The target was a protein of the DUF3088 family, and the binder a 93-residue miniprotein. Every structure and binding effect described here was computed, not measured.

Target sequence: MSDAVRADLFLLKPGFGDPAFPDDVFFDRYSALLEGVLVAFPKLASAIQVHHVDFERPRREVIRLAGENCQTLPRLVLPPGLGSHHATDEFEGRRSVAGATSIVAVLVELYDIPPPHP

Starting binder: MKKFKDLSEEKRKEVMELAKALVIDEDEIDSLNLSPEKKEEKKKAYNEAMKKLDKKGYADTESGASALRSFALSLGLSSEEIDNIISEVKNNL

A model of the two together, with the target as the first chain:
């Protein structure tokens, strides 16, 4: 029975525009890396809920769990009471971290996947 | 549009400090020919700069170059001027 709070992983939907680079459409390579990790290690799905988020701010689902000052994606929000020195952001009892490298480090530490090759 | 020289001294310093921290993305730092201690220093500076820009509403992705560009555009700098700043900082690493 999986009534335990899962971690929440926020990834950018591909096919977004960015005002800093007008006339272009993108995918986020950092979010794509984490999609690949999820494919490689399907066991993560029982512990991590994935959210696909639009580029535009405000990112309301992210704000609700990580706070309005922590909207950089990709972002992992850990369950209450779970922490890592890689996850230094905190909002309403939950730790979070942005960035593919740091998120992978948390997954290695807390969710028992192999480390990335150097 | 403004040139970098037209910014206040305070804003010029802020842009340069952010550029130094962000022009090498975090996932590329480990590939640099630096000691482990220097790599950790760069990662720390990168994360601090990204948190600062996220709070200001500019760090939309993990890309440091994109976050820097969004911030510099908000100050009125042209894309050409921002490209020059990024190139200058990269050449001095």
């Amino acid at each position: 029975m999986s009534d335990a709070v899962r971690a929440d992983l926020f990834l950018l939907k591909p096919g977004f525009g960015d005002p800093a680079f007008p006339d272009d459409v993108f995918f986020d390579r950092y979010s794509a890396l984490l999609e690949g990790v999820l494919v490689a290690f399907p066991k993560l799905a029982s512990a991590i809920q994935v959210h696909h988020v639009d580029f535009e701010r405000p990112r309301r689902e992210v704000i609700r769990l990580a706070g309005e000052n922590c909207q950089t994606l990709p972002r992992l929000v850990l369950p209450p009471g779970l922490g890592s020195h890689h996850a230094t952001d905190e909002f309403e009892g939950r730790r979070s971290v942005a960035g593919a490298t740091s998120i992978v480090a948390v997954l290695v530490e807390l969710y028992d996947i192999p480390p990335p090759h150097p | 549009m403004k040139k970098f020289k037209d910014l206040s001294e305070e804003k010029r310093k802020e842009v340069m400090e952010l550029a130094k921290a962000l022009v090498i993305d975090e996932d590329e730092i480990d590939s640099l020919n630096l000691s482990p201690e220097k790599k950790e220093e760069k990662k720390k500076a990168y994360n601090e700069a990204m948190k600062k820009l996220d709070k200001k509403g500019y760090a939309d992705t993990e890309s440091g170059a994109s976050a820097l560009r969004s911030f510099a555009l908000s100050l009125g700098l042209s894309s050409e001027e921002i490209d020059n700043i990024i190139s200058e900082v990269k050449n001095n690493l």

The site on the target combined charged side chains (Arg29, Arg57, Arg75, Asp89), aromatic rings (Phe21, Tyr30, Phe55) and accessible loop backbone from Gln71 to Leu73. The binder met it with Asp25, helix 3, the loop containing residues 59 to 62, and helix 4. Each trial altered the current lead, initially this starting design.

In trial 1, the predicted effect of D54E/A59S was to leave binding about as it was. The longer Glu54 in binder helix 3 kept the salt bridge to target Arg75, lost that to Arg57 and approached the like-charged Asp89. In the binder loop, Ser59 added a hydrogen bond and packing with target Thr72. Gains and losses may have cancelled, and neither swap was kept.

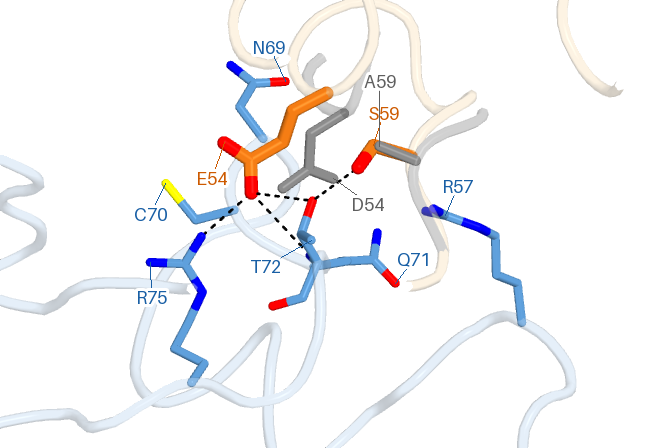
D54E/A59S near target Arg57, Thr72 and Arg75, with old side chains gray, new ones orange and target residues blue. Throughout, dashed lines are the polar contacts of just the one model drawn; the description keeps to bonds found in a majority of the models.

In the K55Q/L73F variant of trial 2, computed binding was weaker than in the current lead. Binder Gln55 still lay against target Asn69, and Phe73, in binder helix 4, against target Ala20. Binder Arg69 lost its own contact with that alanine, perhaps displaced by the larger ring. Both swaps were dropped.

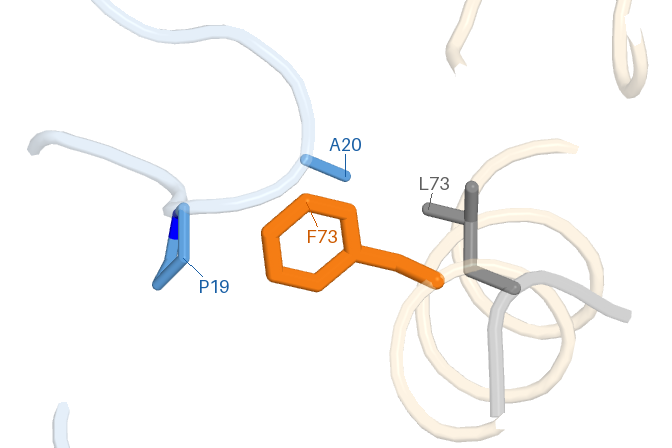
L73F beside target Pro19 and Ala20.

Taken together, the G57L/E62I swaps of trial 3 were expected to bind far less tightly and were discarded. The variant could not be placed reliably on the target. In the binder loop, Gly57 had only grazed target Arg57, whereas binder Glu62 had packed against target Tyr30 and Gly99 and hydrogen-bonded to the backbone of Leu73 and Ala100. Either swap could have strained the loop.

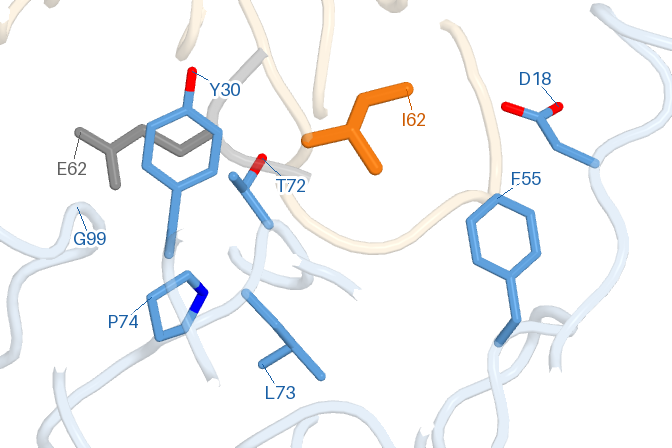
E62I laid onto the current lead's pose, near target Tyr30, Leu73 and Gly99.

By the model's reckoning, G57N in trial 4 made a weaker binder, and it was not kept. Binder Asn57 gained a hydrogen bond to target Arg57, but binder Asp54 lost its salt bridge to that arginine and its packing against target Cys70 and Gln71. The new contact apparently came at the expense of more valuable ones.

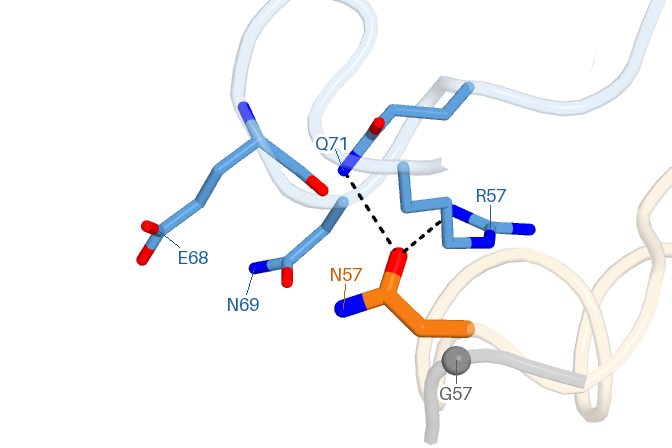
G57N with target Arg57, Asn69 and Gln71.

The K51M/K55L variant of trial 5, modelled with the target, seemed a far weaker binder and was rejected. No dependable complex emerged. These lysines of binder helix 3 had respectively formed a salt bridge with target Asp89 and rested on Asn69, polar partners that probably suited hydrophobic replacements poorly.

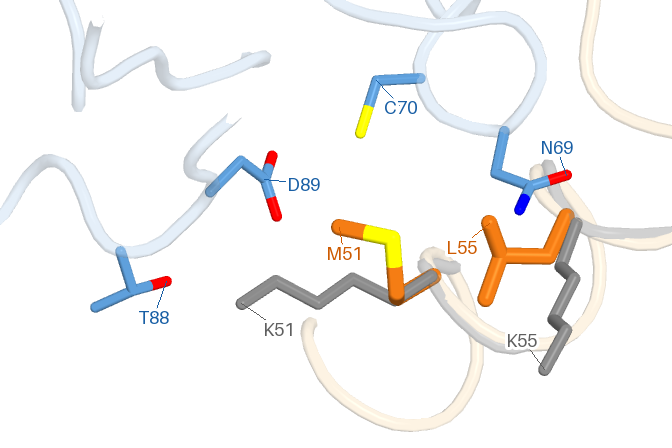
K51M/K55L superimposed on the current lead's pose, near target Asn69 and Asp89.

In trial 6, the D60I variant's predicted grip was far looser than before, with no settled binding position, and the swap was dropped. Asp60 in the binder loop had packed against target Phe55, paired with Arg57, and used its backbone to hydrogen-bond with Arg59 and Leu73. Isoleucine offered the arginines no polar group, and its branching near the backbone may have distorted the loop.

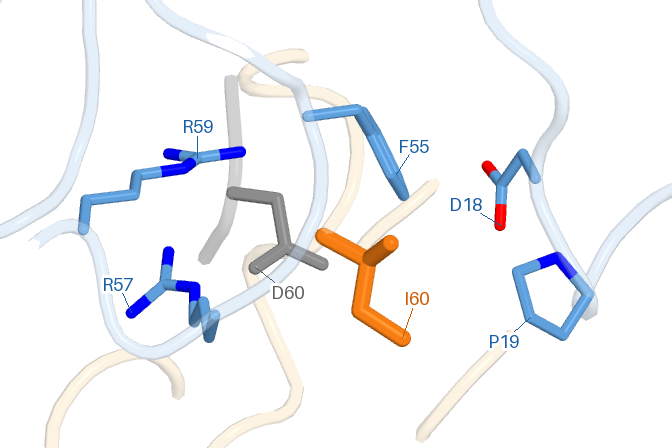
D60I among target Phe55, Arg57 and Arg59.

What E62D/S63A did to computed binding in trial 7 was to leave it about the same, so the current lead stood. Binder Asp62, although shorter, preserved the glutamate's contacts with target Tyr30, Leu73, Gly99 and Ala100. Binder residue 63 only brushed target Tyr30 in either form.

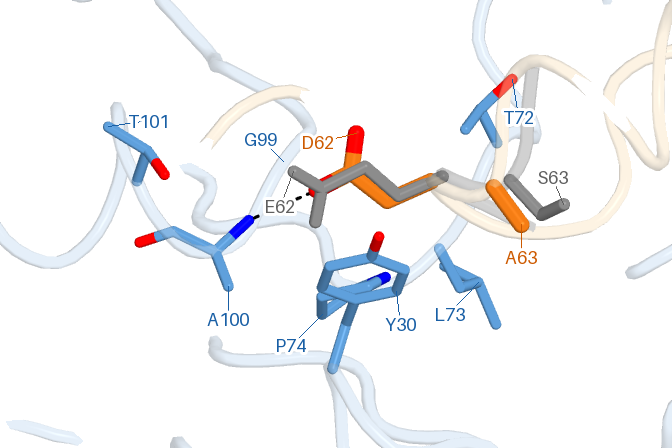
E62D/S63A near target Tyr30, Leu73, Gly99 and Ala100.

In the E28R variant of trial 8, predicted binding was weaker than in the current lead, and the swap was set aside. Neither side chain at this position in binder helix 2 touched the target consistently, so the contacts did not explain the cost of reversing the charge.

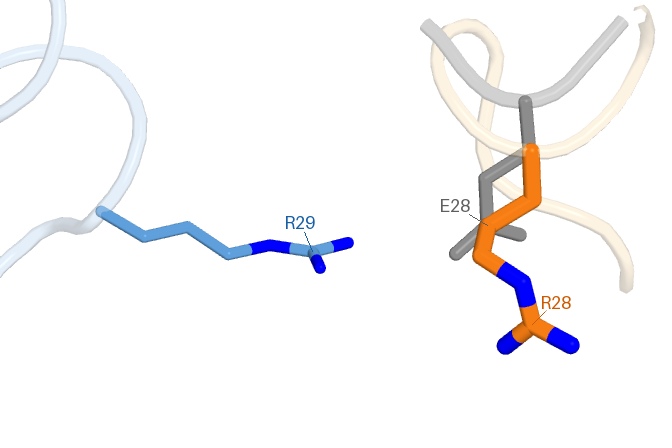
E28R with target Arg29.

As a pair, D25S/Y58F in trial 9 was expected to bind far less tightly; it gave no trustworthy complex and was discarded. Asp25, in a binder loop, had made a salt bridge to target Arg29 and a hydrogen bond to Tyr30, while binder Tyr58 had scarcely reached target Arg57. The lost charge was a plausible cause, although the swaps were not separated.

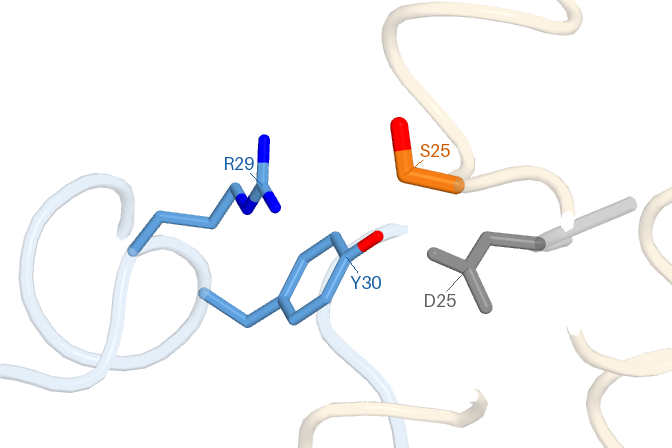
D25S beside target Arg29 and Tyr30.

The model rated E28D/A59V, in trial 10, a far weaker binder and could not place it with confidence. Binder Glu28 had lacked a steady partner, but the backbone of binder Ala59 had hydrogen-bonded to target Arg57 and Thr72. A branched valine may have crowded this close approach. Neither swap was retained.

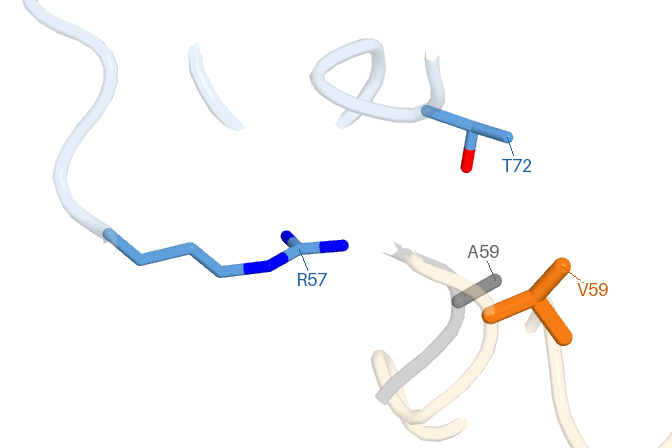
A59V with target Arg57 and Thr72.

Modelled in complex, the E28R/R69Y variant of trial 11 appeared a far weaker binder and was rejected. Its placement was uncertain. Arg69 in binder helix 4 had lain against target Ala20 and Phe21, where a rigid ring might fit less readily than a flexible chain. Since E28R alone had cost less, R69Y probably added to the loss.

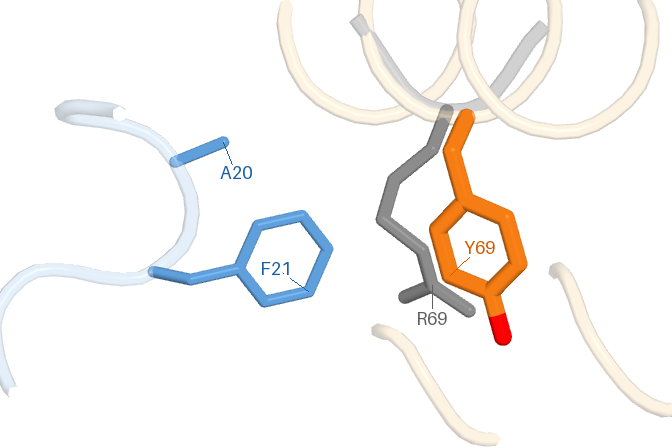
R69Y beside target Ala20 and Phe21.

In trial 12, the D25M/G57E variant's computed grip was far looser, with no reliable bound arrangement, and both swaps were dropped. Methionine could not reproduce binder Asp25's polar bonds to target Arg29 and Tyr30, and replacing binder Gly57 may have restricted its loop. Their shares in the loss remained unknown.

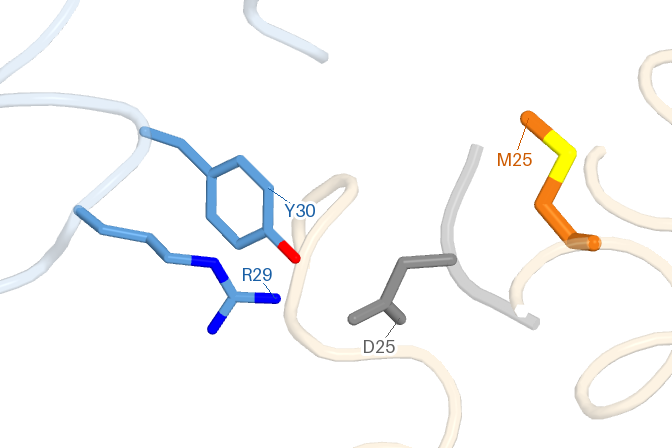
D25M overlaid on the current lead's pose, beside target Arg29 and Tyr30.

The predicted effect of K51N in trial 13 was to weaken binding, so the lysine stayed. The shorter, neutral Asn51 of the binder lost the salt bridge to target Asp89, and binder Asp54 lost contact with target Cys70 and Gln71. That bridge may therefore have helped seat helix 3.

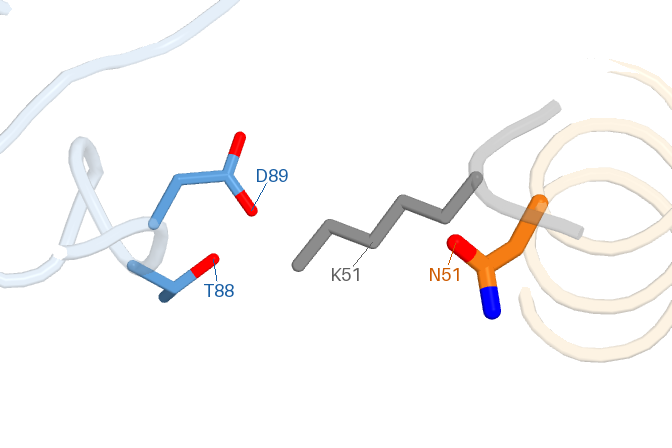
K51N near target Thr88 and Asp89.

In the Y58W variant of trial 14, modelled binding was weaker than in the current lead, and the swap was not adopted. Like the tyrosine, binder Trp58 merely skimmed target Arg57, and binder Asp27 even gained a salt bridge to target Arg29. The contacts left this loss unexplained.

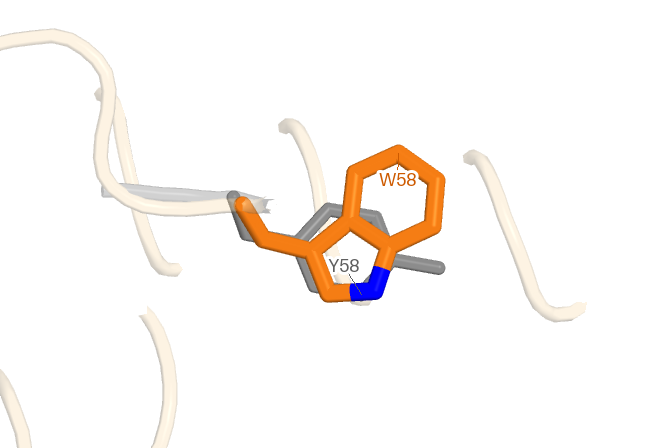
Y58W, with no target residue near enough to draw.

Taken together, D25N/A59R in trial 15 was expected to bind far less tightly and was discarded. Binder Asn25 kept the hydrogen bond to target Tyr30 but lost the bridge to Arg29, although binder Asp27 now engaged both. Binder Arg59 kept its backbone bonds and packed against target Thr72. However, the bridges from binder Lys51 to target Asp89 and from binder Asp54 to target Arg57 disappeared, suggesting that helix 3 had shifted.

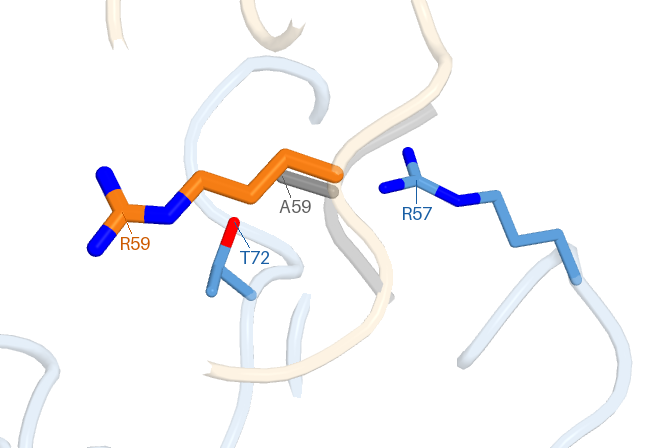
A59R beside target Arg57 and Thr72.

By the model's reckoning, A59N in trial 16 made a far weaker binder, with no convincing placement, and it was rejected. This swap isolated binder position 59. Where the backbone had bonded directly to target Arg57 and Thr72, there was probably room for only a small side chain, consistent with the serine, valine and arginine variants.

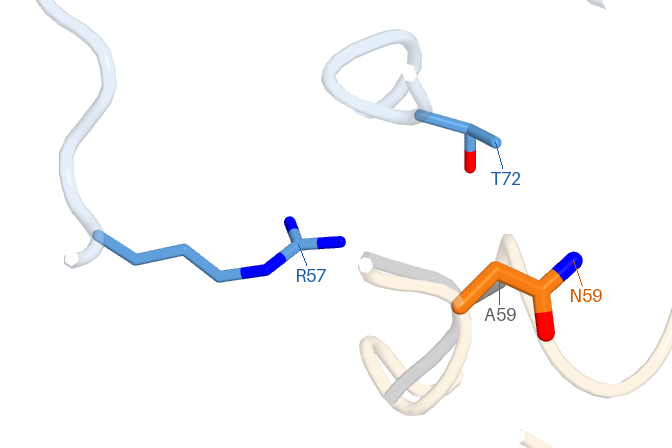
A59N near target Arg57 and Thr72.

The Y46F variant of trial 17, modelled with the target, emerged as a stronger binder and became the current lead. The swap removed a hydroxyl from binder helix 3, at a position without steady target contact before or after. Binder Asp54 gained a backbone hydrogen bond to target Arg57, so the benefit may have come indirectly, through the seating of the helix.

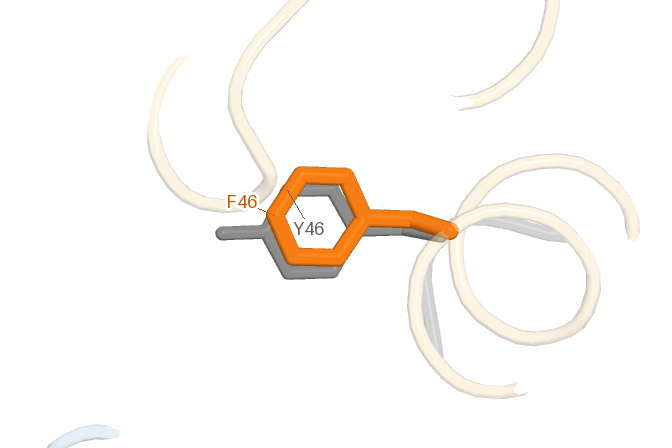
Y46F, with no target residue near enough to draw.

In trial 18, the D60N/A65E variant's predicted grip was tighter than before, and both swaps joined Y46F in the current lead. Binder Asn60 exchanged the salt bridge to target Arg57 for a hydrogen bond while keeping its other contacts. Glu65, in binder helix 4, had no steady partner, like the alanine before it. Binder Asp27 newly engaged target Tyr30, and binder Thr61 reached target Phe55. Neither swap could be credited alone, but position 60 evidently did not require a charge.

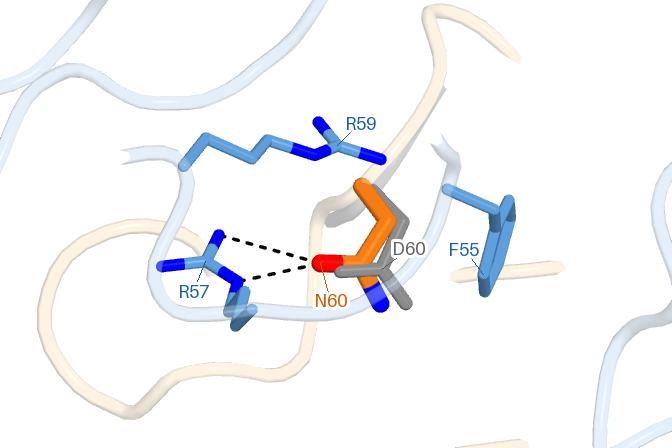
D60N among target Phe55, Arg57 and Arg59.

What L34I/E62F did to computed binding in trial 19 was to strengthen it, and both swaps were carried forward. Binder Phe62 gave up the hydrogen bond to target Ala100, kept the backbone bond to Leu73, and packed against Ala98 as well as Tyr30 and Gly99. Binder Thr61 traded target Phe55 for Asp28, and binder Asp27 released target Tyr30. The ring plausibly suited this largely nonpolar patch, although the swap at binder loop residue 34, which had no steady target contact, may also have contributed.

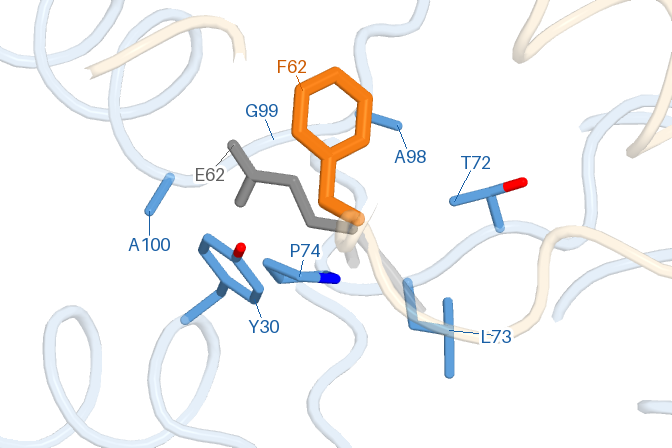
E62F with target Tyr30, Leu73, Ala98 and Gly99.

The best design overall thus carried L34I/Y46F/D60N/E62F/A65E. It was predicted to bind far better than the start, with a confidently modelled interface.

Final binder: MKKFKDLSEEKRKEVMELAKALVIDEDEIDSLNISPEKKEEKKKAFNEAMKKLDKKGYANTFSGESALRSFALSLGLSSEEIDNIISEVKNNL

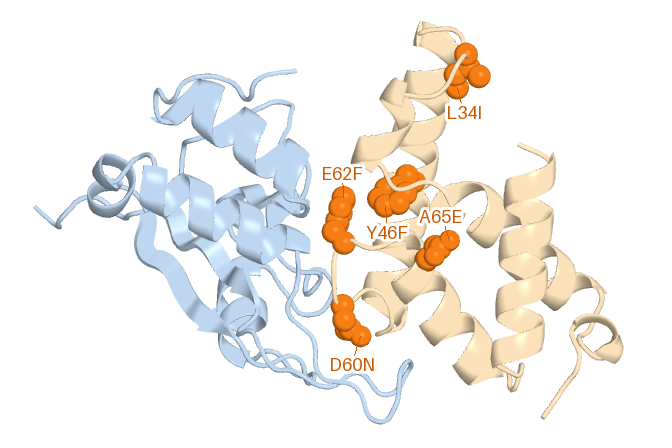
The whole final complex, with the target pale blue, the binder pale orange and side chains that differ from the start as orange spheres.

The predictions favored a binder whose loop hydrogen-bonded through its backbone to target Arg57, Arg59, Thr72 and Leu73. Within that loop, binder position 57 did best as glycine, 58 preferred tyrosine to tryptophan, and 59 called for a small residue, alanine or serine. Position 60 suited a compact polar side chain, aspartate or asparagine, while 62 accepted an acid or, in the best design, phenylalanine against target Tyr30, Ala98 and Gly99.

Around the loop, the predictions favored complementary charges: binder Asp54 for target Arg57 and Arg75, binder Lys51 for target Asp89, and probably binder Asp25 for target Arg29. Binder Arg69 was best left against target Ala20 and Phe21, and binder Phe46 helped without steady target contact. The changes to avoid were added bulk at binder position 59, a branched hydrophobic residue at 60, loss of charge at 51 and probably 25, and new contacts that displaced those of Asp54.